Researcher: A tryptophan on a helix marks this site on the target, a TrfB transcriptional repressor domain protein. The binder is an antibody Fv, numbered sequentially along each chain.

Target: MTAAEFEAVRPLLNISDDRIKAARLALVDGQTLAAVGYQFGWSRQAVGDAVNVVWKKLEDYHEAQRVTANAGALLPPGWEQVTLIAPSHLIAKFRSEIAQASPPPMQGKPRTRKTKEK

Starting design: VH: EVQLVESGGGLVQPGGSLRLSCAASGFYLVVSEVNWVRQAPGKGLEWVGEIKTFWDNSTTHYAESVKGRFTISRDDSKNSLYLQMNSLKTEDTAVYYCARDNAYGDDDDDDDDGKQPWGQGTTVTVSS VL: DIVMTQTPLSLSVTPGQPASISCKSSQSVVDEYGFINLNWVLQKPGQSPQRLIYEGSNRASGVPDRFSGSGSGTDFTLKISRVEAEDVGVYYCMQSETLRTFGQGTKLEIK

Computed backbone of the complex, before any changes:
Amino acid sequence: MTAAEFEAVRPLLNISDDRIKAARLALVDGQTLAAVGYQFGWSRQAVGDAVNVVWKKLEDYHEAQRVTANAGALLPPGWEQVTLIAPSHLIAKFRSEIAQASPPPMQGKPRTRKTKEK
Amino acid sequence: EVQLVESGGGLVQPGGSLRLSCAASGFYLVVSEVNWVRQAPGKGLEWVGEIKTFWDNSTTHYAESVKGRFTISRDDSKNSLYLQMNSLKTEDTAVYYCARDNAYGDDDDDDDDGKQPWGQGTTVTVSS
Amino acid sequence: DIVMTQTPLSLSVTPGQPASISCKSSQSVVDEYGFINLNWVLQKPGQSPQRLIYEGSNRASGVPDRFSGSGSGTDFTLKISRVEAEDVGVYYCMQSETLRTFGQGTKLEIK
Repeated sequence: MTAAEFEAVRPLLNISDDRIKAARLALVDGQTLAAVGYQFGWSRQAVGDAVNVVWKKLEDYHEAQRVTANAGALLPPGWEQVTLIAPSHLIAKFRSEIAQASPPPMQGKPRTRKTKEK
Repeated sequence: EVQLVESGGGLVQPGGSLRLSCAASGFYLVVSEVNWVRQAPGKGLEWVGEIKTFWDNSTTHYAESVKGRFTISRDDSKNSLYLQMNSLKTEDTAVYYCARDNAYGDDDDDDDDGKQPWGQGTTVTVSS
Repeated sequence: DIVMTQTPLSLSVTPGQPASISCKSSQSVVDEYGFINLNWVLQKPGQSPQRLIYEGSNRASGVPDRFSGSGSGTDFTLKISRVEAEDVGVYYCMQSETLRTFGQGTKLEIK
């Protein structure tokens, strides 16, 4: 797990700071579960549980990224999504021209299927 | 919520091969220390081998009785553990379990049920 | 390999009475960080094994407080303060210091 990935999921974690720190020492720094446990006065298994909480959040984050990428694949032919940095008056003009052209046709279902529970 | 389900057992002749599977749910094998354990009919539990976490290079270790014949692997995309058994002998006849090391009784855990987890087992019979 | 030796191998107990099982290892199961890598596992009749005690003395979640583990180094004990009918089965000690090794098991019966 990269440091960047860890920091991306850190704001989404609802666990104690010590559990986050322990998980980072294992997942990012590559310390053994036993070595991390020693530093915190925890069992190897308690460190493993903290690691699993963080890893689950990372998997949720990756699934969210896949869903967002697949939403782009649902665009109609001849349509694209872009991000622009431009003077505000040009952005307003461009948005007005898009609104006059017509709404994009909806092709298929916008919800992705990869989030199936059982 | 945490489950391990073994499969792939069956009847095989000595010298044959068999691949066992263990599907995990409620936790991730790639970040866990996971073991294969077996029990011959009417006998005690015997450790077979382990696979370590990905940052321990998914290192595997084996009991001397199976070393060189058995191979443990993990498929992270399926959250599944495998035991490839080659050159099977009659003394390999057993129920095979997969088992996870995990914490018990931690006050911070909302998903740790403490009955964690051994699968139901899958039966391997090596017989002529 | 670390050899684990359990005594007794069979135990018959009147309900409500205490029970005690000894486990001895051929070498220390305390790791370089001071953690005790000794576990107790119960296999009830017709069931998969379940963990009772980890790190020598810590009860797994859901294990009644009548179960207690003690010991250090090479000598460990599992005690049941008051045996109940549901406690029947085979009890194993298991070390996880160097790979993993099970004791022979102790069969607990109700008389």

Modeller: All the structures and binding effects here are computed predictions, not measurements. That tryptophan, target Trp55, meets the first two VH loops, while VH has its own Trp55 beside target Leu27. Both antibody chains approach target Arg44.

Researcher: VH Arg100, in CDR-H3, only grazes target Asp49 and Asn52. Should VH Arg100 to Thr be considered a downgrade from the start?

Modeller: No, it is predicted to be essentially a lateral move. Threonine makes no lasting contact, and VH Ala103 leaves target Gln45 and Ala46, apparently at little cost. The start remains the incumbent, the best design so far.

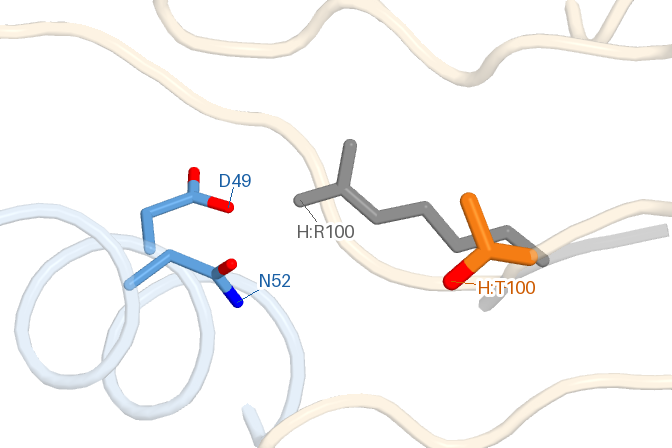
VH Arg100 to Thr near target Asp49 and Asn52, with the old side chain gray, the new one orange and target residues blue. Only one of the repeated predictions is pictured each time, with dashes for its possible hydrogen bonds; the text goes by what most predictions agree on, which may be fewer bonds.

Researcher: VH Trp55, in CDR-H2, lies against target Ala26, Leu27, Gly30, Leu33 and Val51 and hydrogen-bonds to the Gln31 backbone. True or false: the VH Trp55 to Tyr variant and the incumbent bind about equally?

Modeller: False; predicted binding is worse. The variant has no reliable pose, but tyrosine's smaller ring probably cannot both fill this largely nonpolar patch and reproduce the hydrogen bond.

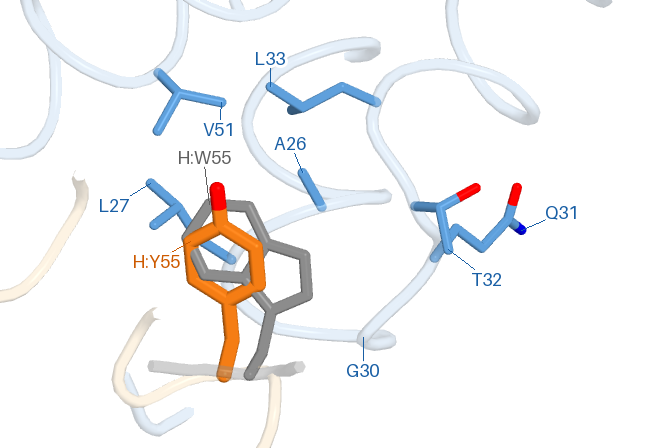
VH Trp55 to Tyr among target Ala26, Leu27, Gln31, Leu33 and Val51.

Researcher: VH Val31, in CDR-H1, touches target Val51, Asn52 and Trp55. Does VH Val31 to Met give better affinity?

Modeller: No, poorer predicted affinity, with an uncertain placement. A long, flexible side chain may fit against this helix less well than a compact, branched one.

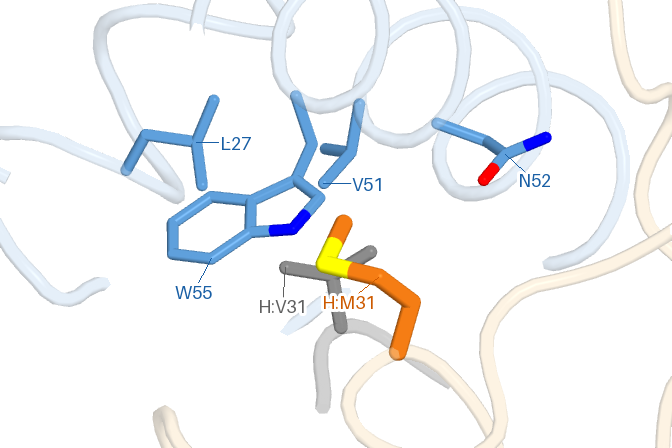
VH Val31 to Met beside target Leu27, Val51, Asn52 and Trp55.

Researcher: VH Asn102, in CDR-H3, brushes target Gln45 and Asp49. Does VH Asn102 to Asp make a better or a worse binder?

Modeller: Neither; modelled binding stays comparable, and the incumbent stands. A backbone hydrogen bond to target Gln45 appears, perhaps offsetting the lost bond from VH Ser32 to target Asn52 and some lost packing on target Leu33 and Gln45.

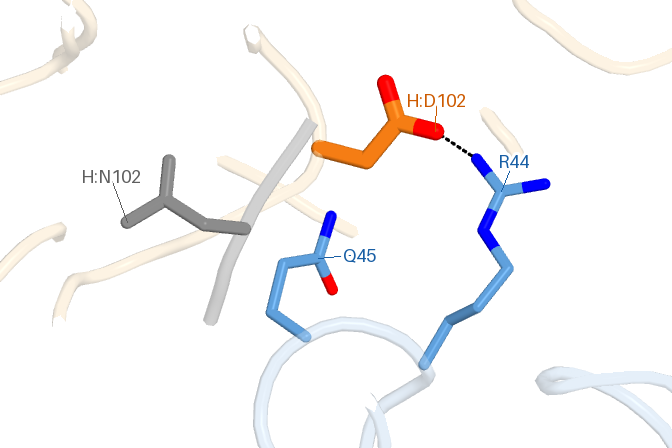
VH Asn102 to Asp near target Arg44 and Gln45, with the old binder laid onto the new pose.

Researcher: VH Glu33, in CDR-H1, rests on target Leu33 and forms a salt bridge with target Arg44. Good or bad for binding: VH Glu33 to Arg?

Modeller: Bad, by prediction. No dependable pose emerges, but reversing the charge probably turns attraction to that arginine into repulsion.

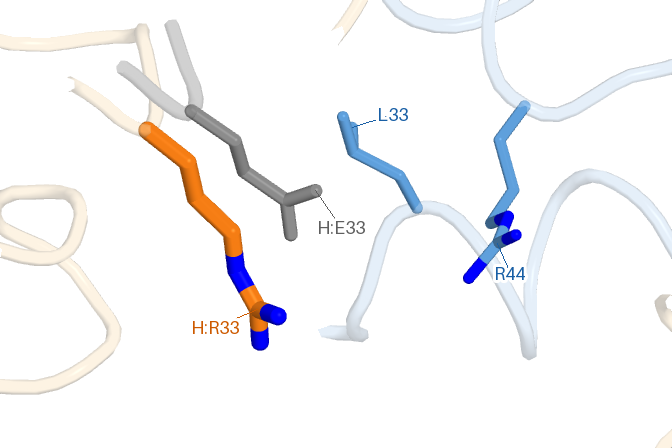
VH Glu33 to Arg beside target Leu33 and Arg44.

Researcher: VL Tyr33, in CDR-L1, covers target Ala34, Ala35 and Tyr38, while VH Asp106 in CDR-H3 and framework VL Tyr54 have no stable contacts. What is the net effect of combining VH Asp106 to Glu, VL Tyr33 to Gly and VL Tyr54 to His?

Modeller: A net loss in predicted binding, with the pose unresolved. Glycine removes the ring's packing and may loosen the loop, although any of the substitutions could contribute.

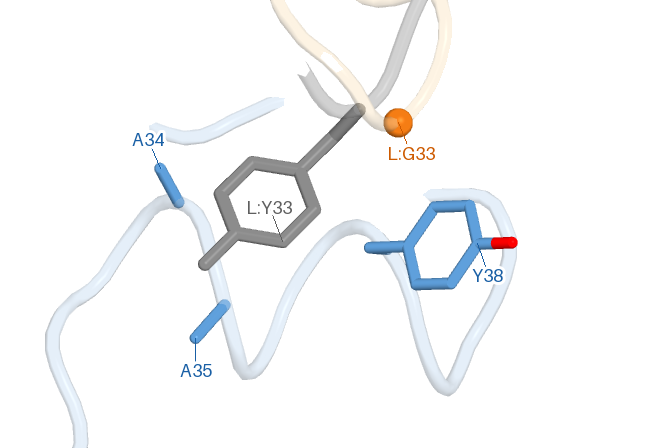
VL Tyr33 to Gly near target Ala34, Ala35 and Tyr38, with the variant laid onto the earlier pose.

Researcher: VH Asp107, in CDR-H3, has no consistent target partner. Is VH Asp107 to Gly a downgrade?

Modeller: No, a predicted upgrade, and it becomes the incumbent. Glycine merely skims target Trp42, while hydrogen bonds from VH Ala103 to target Asp49 and from VL Glu55 to target Ser43 disappear. The contacts do not explain the gain; this aspartate-rich loop may benefit from less charge or more backbone freedom.

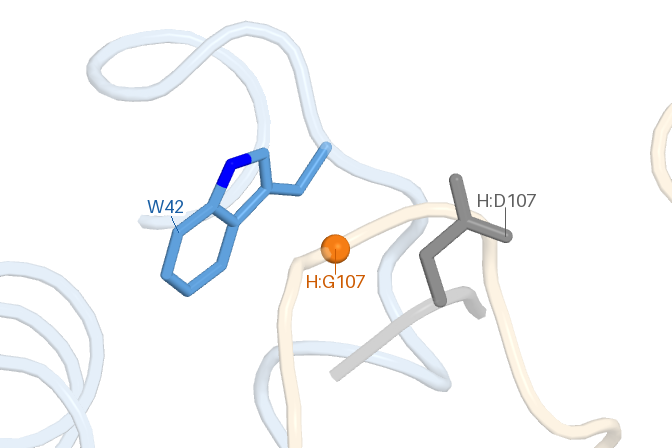
VH Asp107 to Gly near target Trp42, with the old binder laid onto the new pose.

Researcher: VH Phe54, in CDR-H2, presses against target Leu27 and Trp55. True or false: VH Phe54 to Ala leaves binding about equal?

Modeller: False; the variant is expected to bind worse. Alanine keeps no regular contact, and VL Phe35 also loses its packing against target Tyr38. A methyl group is probably too small to span the hydrophobic surface that the ring covers.

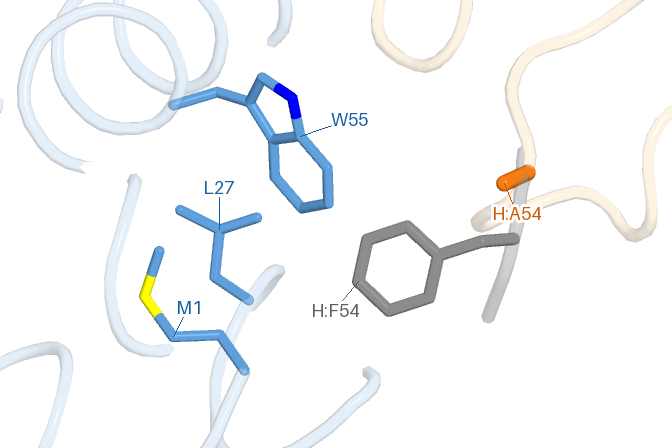
VH Phe54 to Ala beside target Met1, Leu27 and Trp55.

Researcher: In the incumbent's CDR-H3, VH Asp101 just reaches target Gln45, and VH Asp109 has no settled contact. Does VH Asp101 to Ser with VH Asp109 to Tyr give better affinity?

Modeller: No, computed affinity is poorer. The tyrosine lies against target Arg19, the serine has no steady partner, and the pose shifts. VH Val31 parts from target Asn52, and VH Arg100 loses the salt bridge it makes with target Asp49 in the incumbent. The rearrangement may cost more than the new packing provides, but neither substitution can be blamed alone.

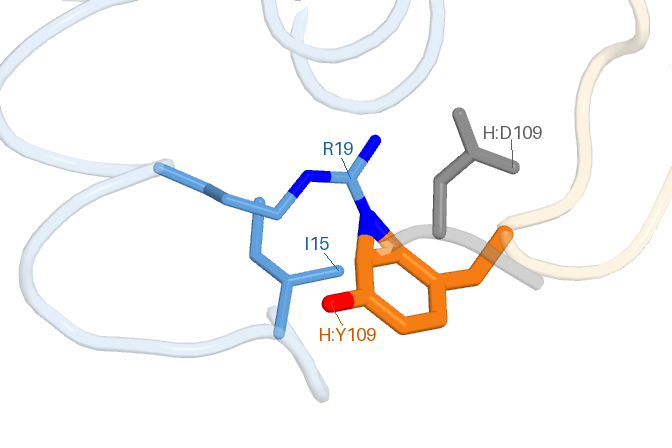
VH Asp109 to Tyr near target Ile15 and Arg19, with the old binder laid onto the new pose.

Researcher: VH Trp55 still occupies its patch around target Leu27, while VH Asp109 and Asp110 lack stable contacts. Do VH Trp55 to Tyr, Asp109 to Glu and Asp110 to Gln together make a better or a worse binder?

Modeller: A far worse binder in the prediction, with no trustworthy pose. Losing the tryptophan probably contributes, since that substitution also hurts alone, and the CDR-H3 changes may add to the damage.

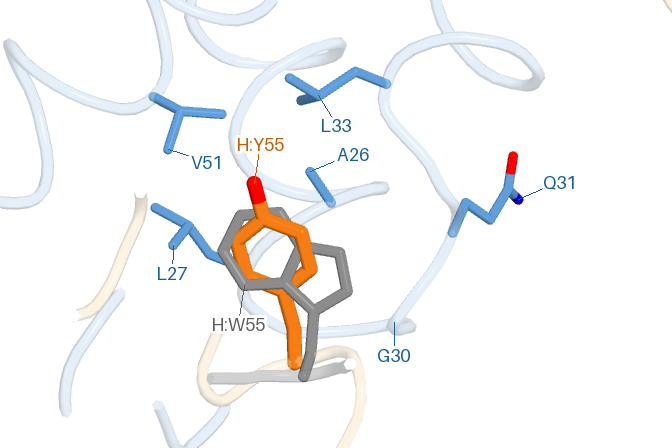
VH Trp55 to Tyr among target Ala26, Leu27, Gly30, Gln31, Leu33 and Val51.

Researcher: VL Asn37, in CDR-L1, lightly touches target Arg44. Good or bad for binding: VL Asn37 to Trp?

Modeller: Predicted to be bad. The new contacts are uncertain, but a bulky ring may crowd the arginine where a small polar side chain fits.

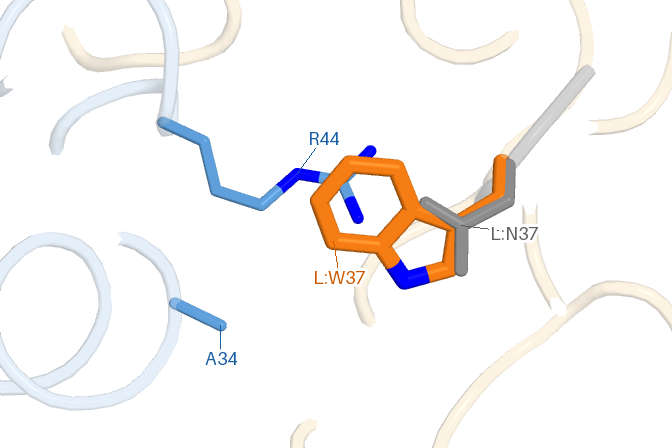
VL Asn37 to Trp near target Ala34 and Arg44, with the variant laid onto the earlier pose.

Researcher: In CDR-H3, VH Ala103 sits against target Gln45, and VH Gly107 grazes target Trp42. What is the net effect of VH Ala103 to Arg with VH Gly107 to Asn?

Modeller: A large net loss in modelled binding, without a reliable placement. Both substitutions enlarge small residues, so the loop may no longer fit, though their separate effects are unknown.

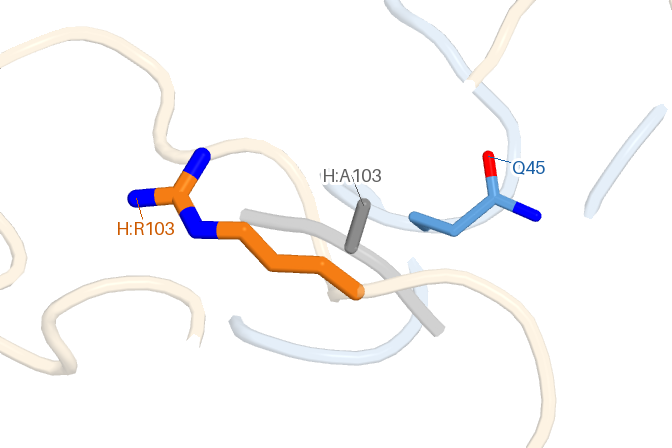
VH Ala103 to Arg beside target Gln45.

Researcher: VH Arg100 has its salt bridge to target Asp49, and VH Asp110 has no regular partner. Should VH Arg100 to Val with VH Asp110 to Tyr be considered a downgrade?

Modeller: No, a predicted upgrade, and both pass into the new incumbent. Valine makes no lasting contact and tyrosine only brushes target Ala46, but the pose shifts. VH Tyr104 gains packing on target Leu33 and Gln45, and VH Phe54 on target Met1. Meanwhile, VH Tyr28 and Val31 lose contacts with target Asn52, and VL Phe35 with target Tyr38. The new seating may outweigh those losses and the broken salt bridge, although neither substitution earns the credit alone.

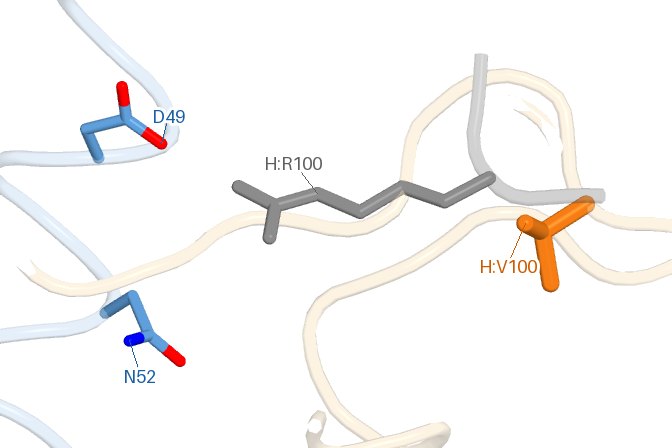
VH Arg100 to Val near target Asp49 and Asn52.

Researcher: VH Val31 now touches target Val51 and Trp55, VH Asp56 in CDR-H2 has no stable contact, and VH Tyr110 skims target Ala46. True or false: combining VH Val31 to Ile, Asp56 to Gln and Tyr110 to Asp leaves binding about equal?

Modeller: False; predicted binding is better, and this variant becomes the incumbent. Isoleucine keeps valine's contacts and adds target Asn52, glutamine hydrogen-bonds to the target Gly30 backbone, and the restored aspartate has no steady partner. Unlike methionine, isoleucine adds reach while keeping valine's branching, which may suit this spot, but the gain belongs to the combination.

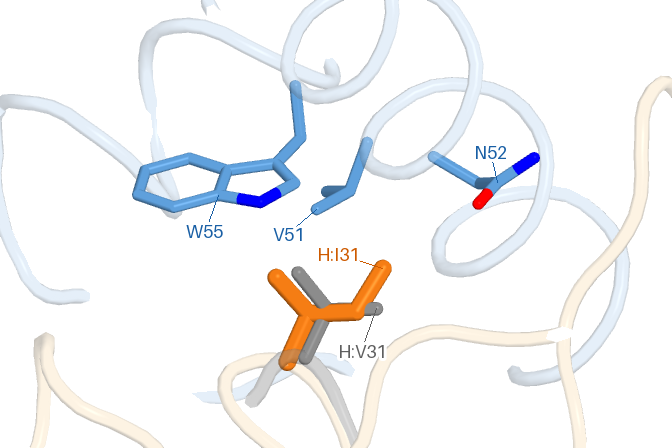
VH Val31 to Ile beside target Val51, Asn52 and Trp55.

Researcher: Which design is best overall?

Modeller: That incumbent, which is predicted to bind far better than the start and has a confidently modelled interface. It carries Val31 to Ile, Asp56 to Gln, Arg100 to Val and Asp107 to Gly, all in VH.

Final design: VH: EVQLVESGGGLVQPGGSLRLSCAASGFYLVISEVNWVRQAPGKGLEWVGEIKTFWQNSTTHYAESVKGRFTISRDDSKNSLYLQMNSLKTEDTAVYYCAVDNAYGDGDDDDDDGKQPWGQGTTVTVSS VL: DIVMTQTPLSLSVTPGQPASISCKSSQSVVDEYGFINLNWVLQKPGQSPQRLIYEGSNRASGVPDRFSGSGSGTDFTLKISRVEAEDVGVYYCMQSETLRTFGQGTKLEIK

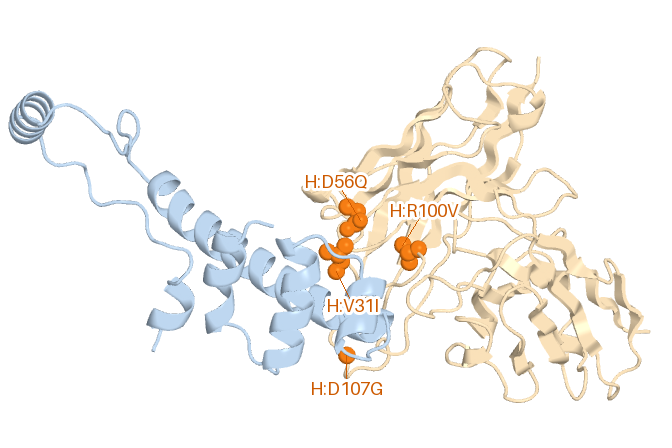
The whole final complex, with the target pale blue, the binder pale orange and side chains that differ from the start as orange spheres.

Researcher: What does this target want from a binder?

Modeller: The predictions favor large aromatics, VH Phe54 and Trp55, on the hydrophobic surface around target Leu27, and a branched aliphatic residue at VH position 31 against target Trp55. VH Gln56 supplies a hydrogen bond alongside them.

In the favored CDR-H3 arrangement, VH Tyr104 lies against the target, the VH Gly105 backbone bonds to target Asp49 and Asn52, and VH Asp106 pairs with target Lys56. Small residues appear to suit VH positions 103 and 107. The rings of VL Tyr33 and Phe35 cover the helix around target Ala34, while polar VL Asn37 and acidic VL Glu55 hold target Arg44.

The predictions argue against shrinking the CDR-H2 aromatics, and against methionine at VH position 31, arginine at VH position 33 or a bulky ring at VL position 37.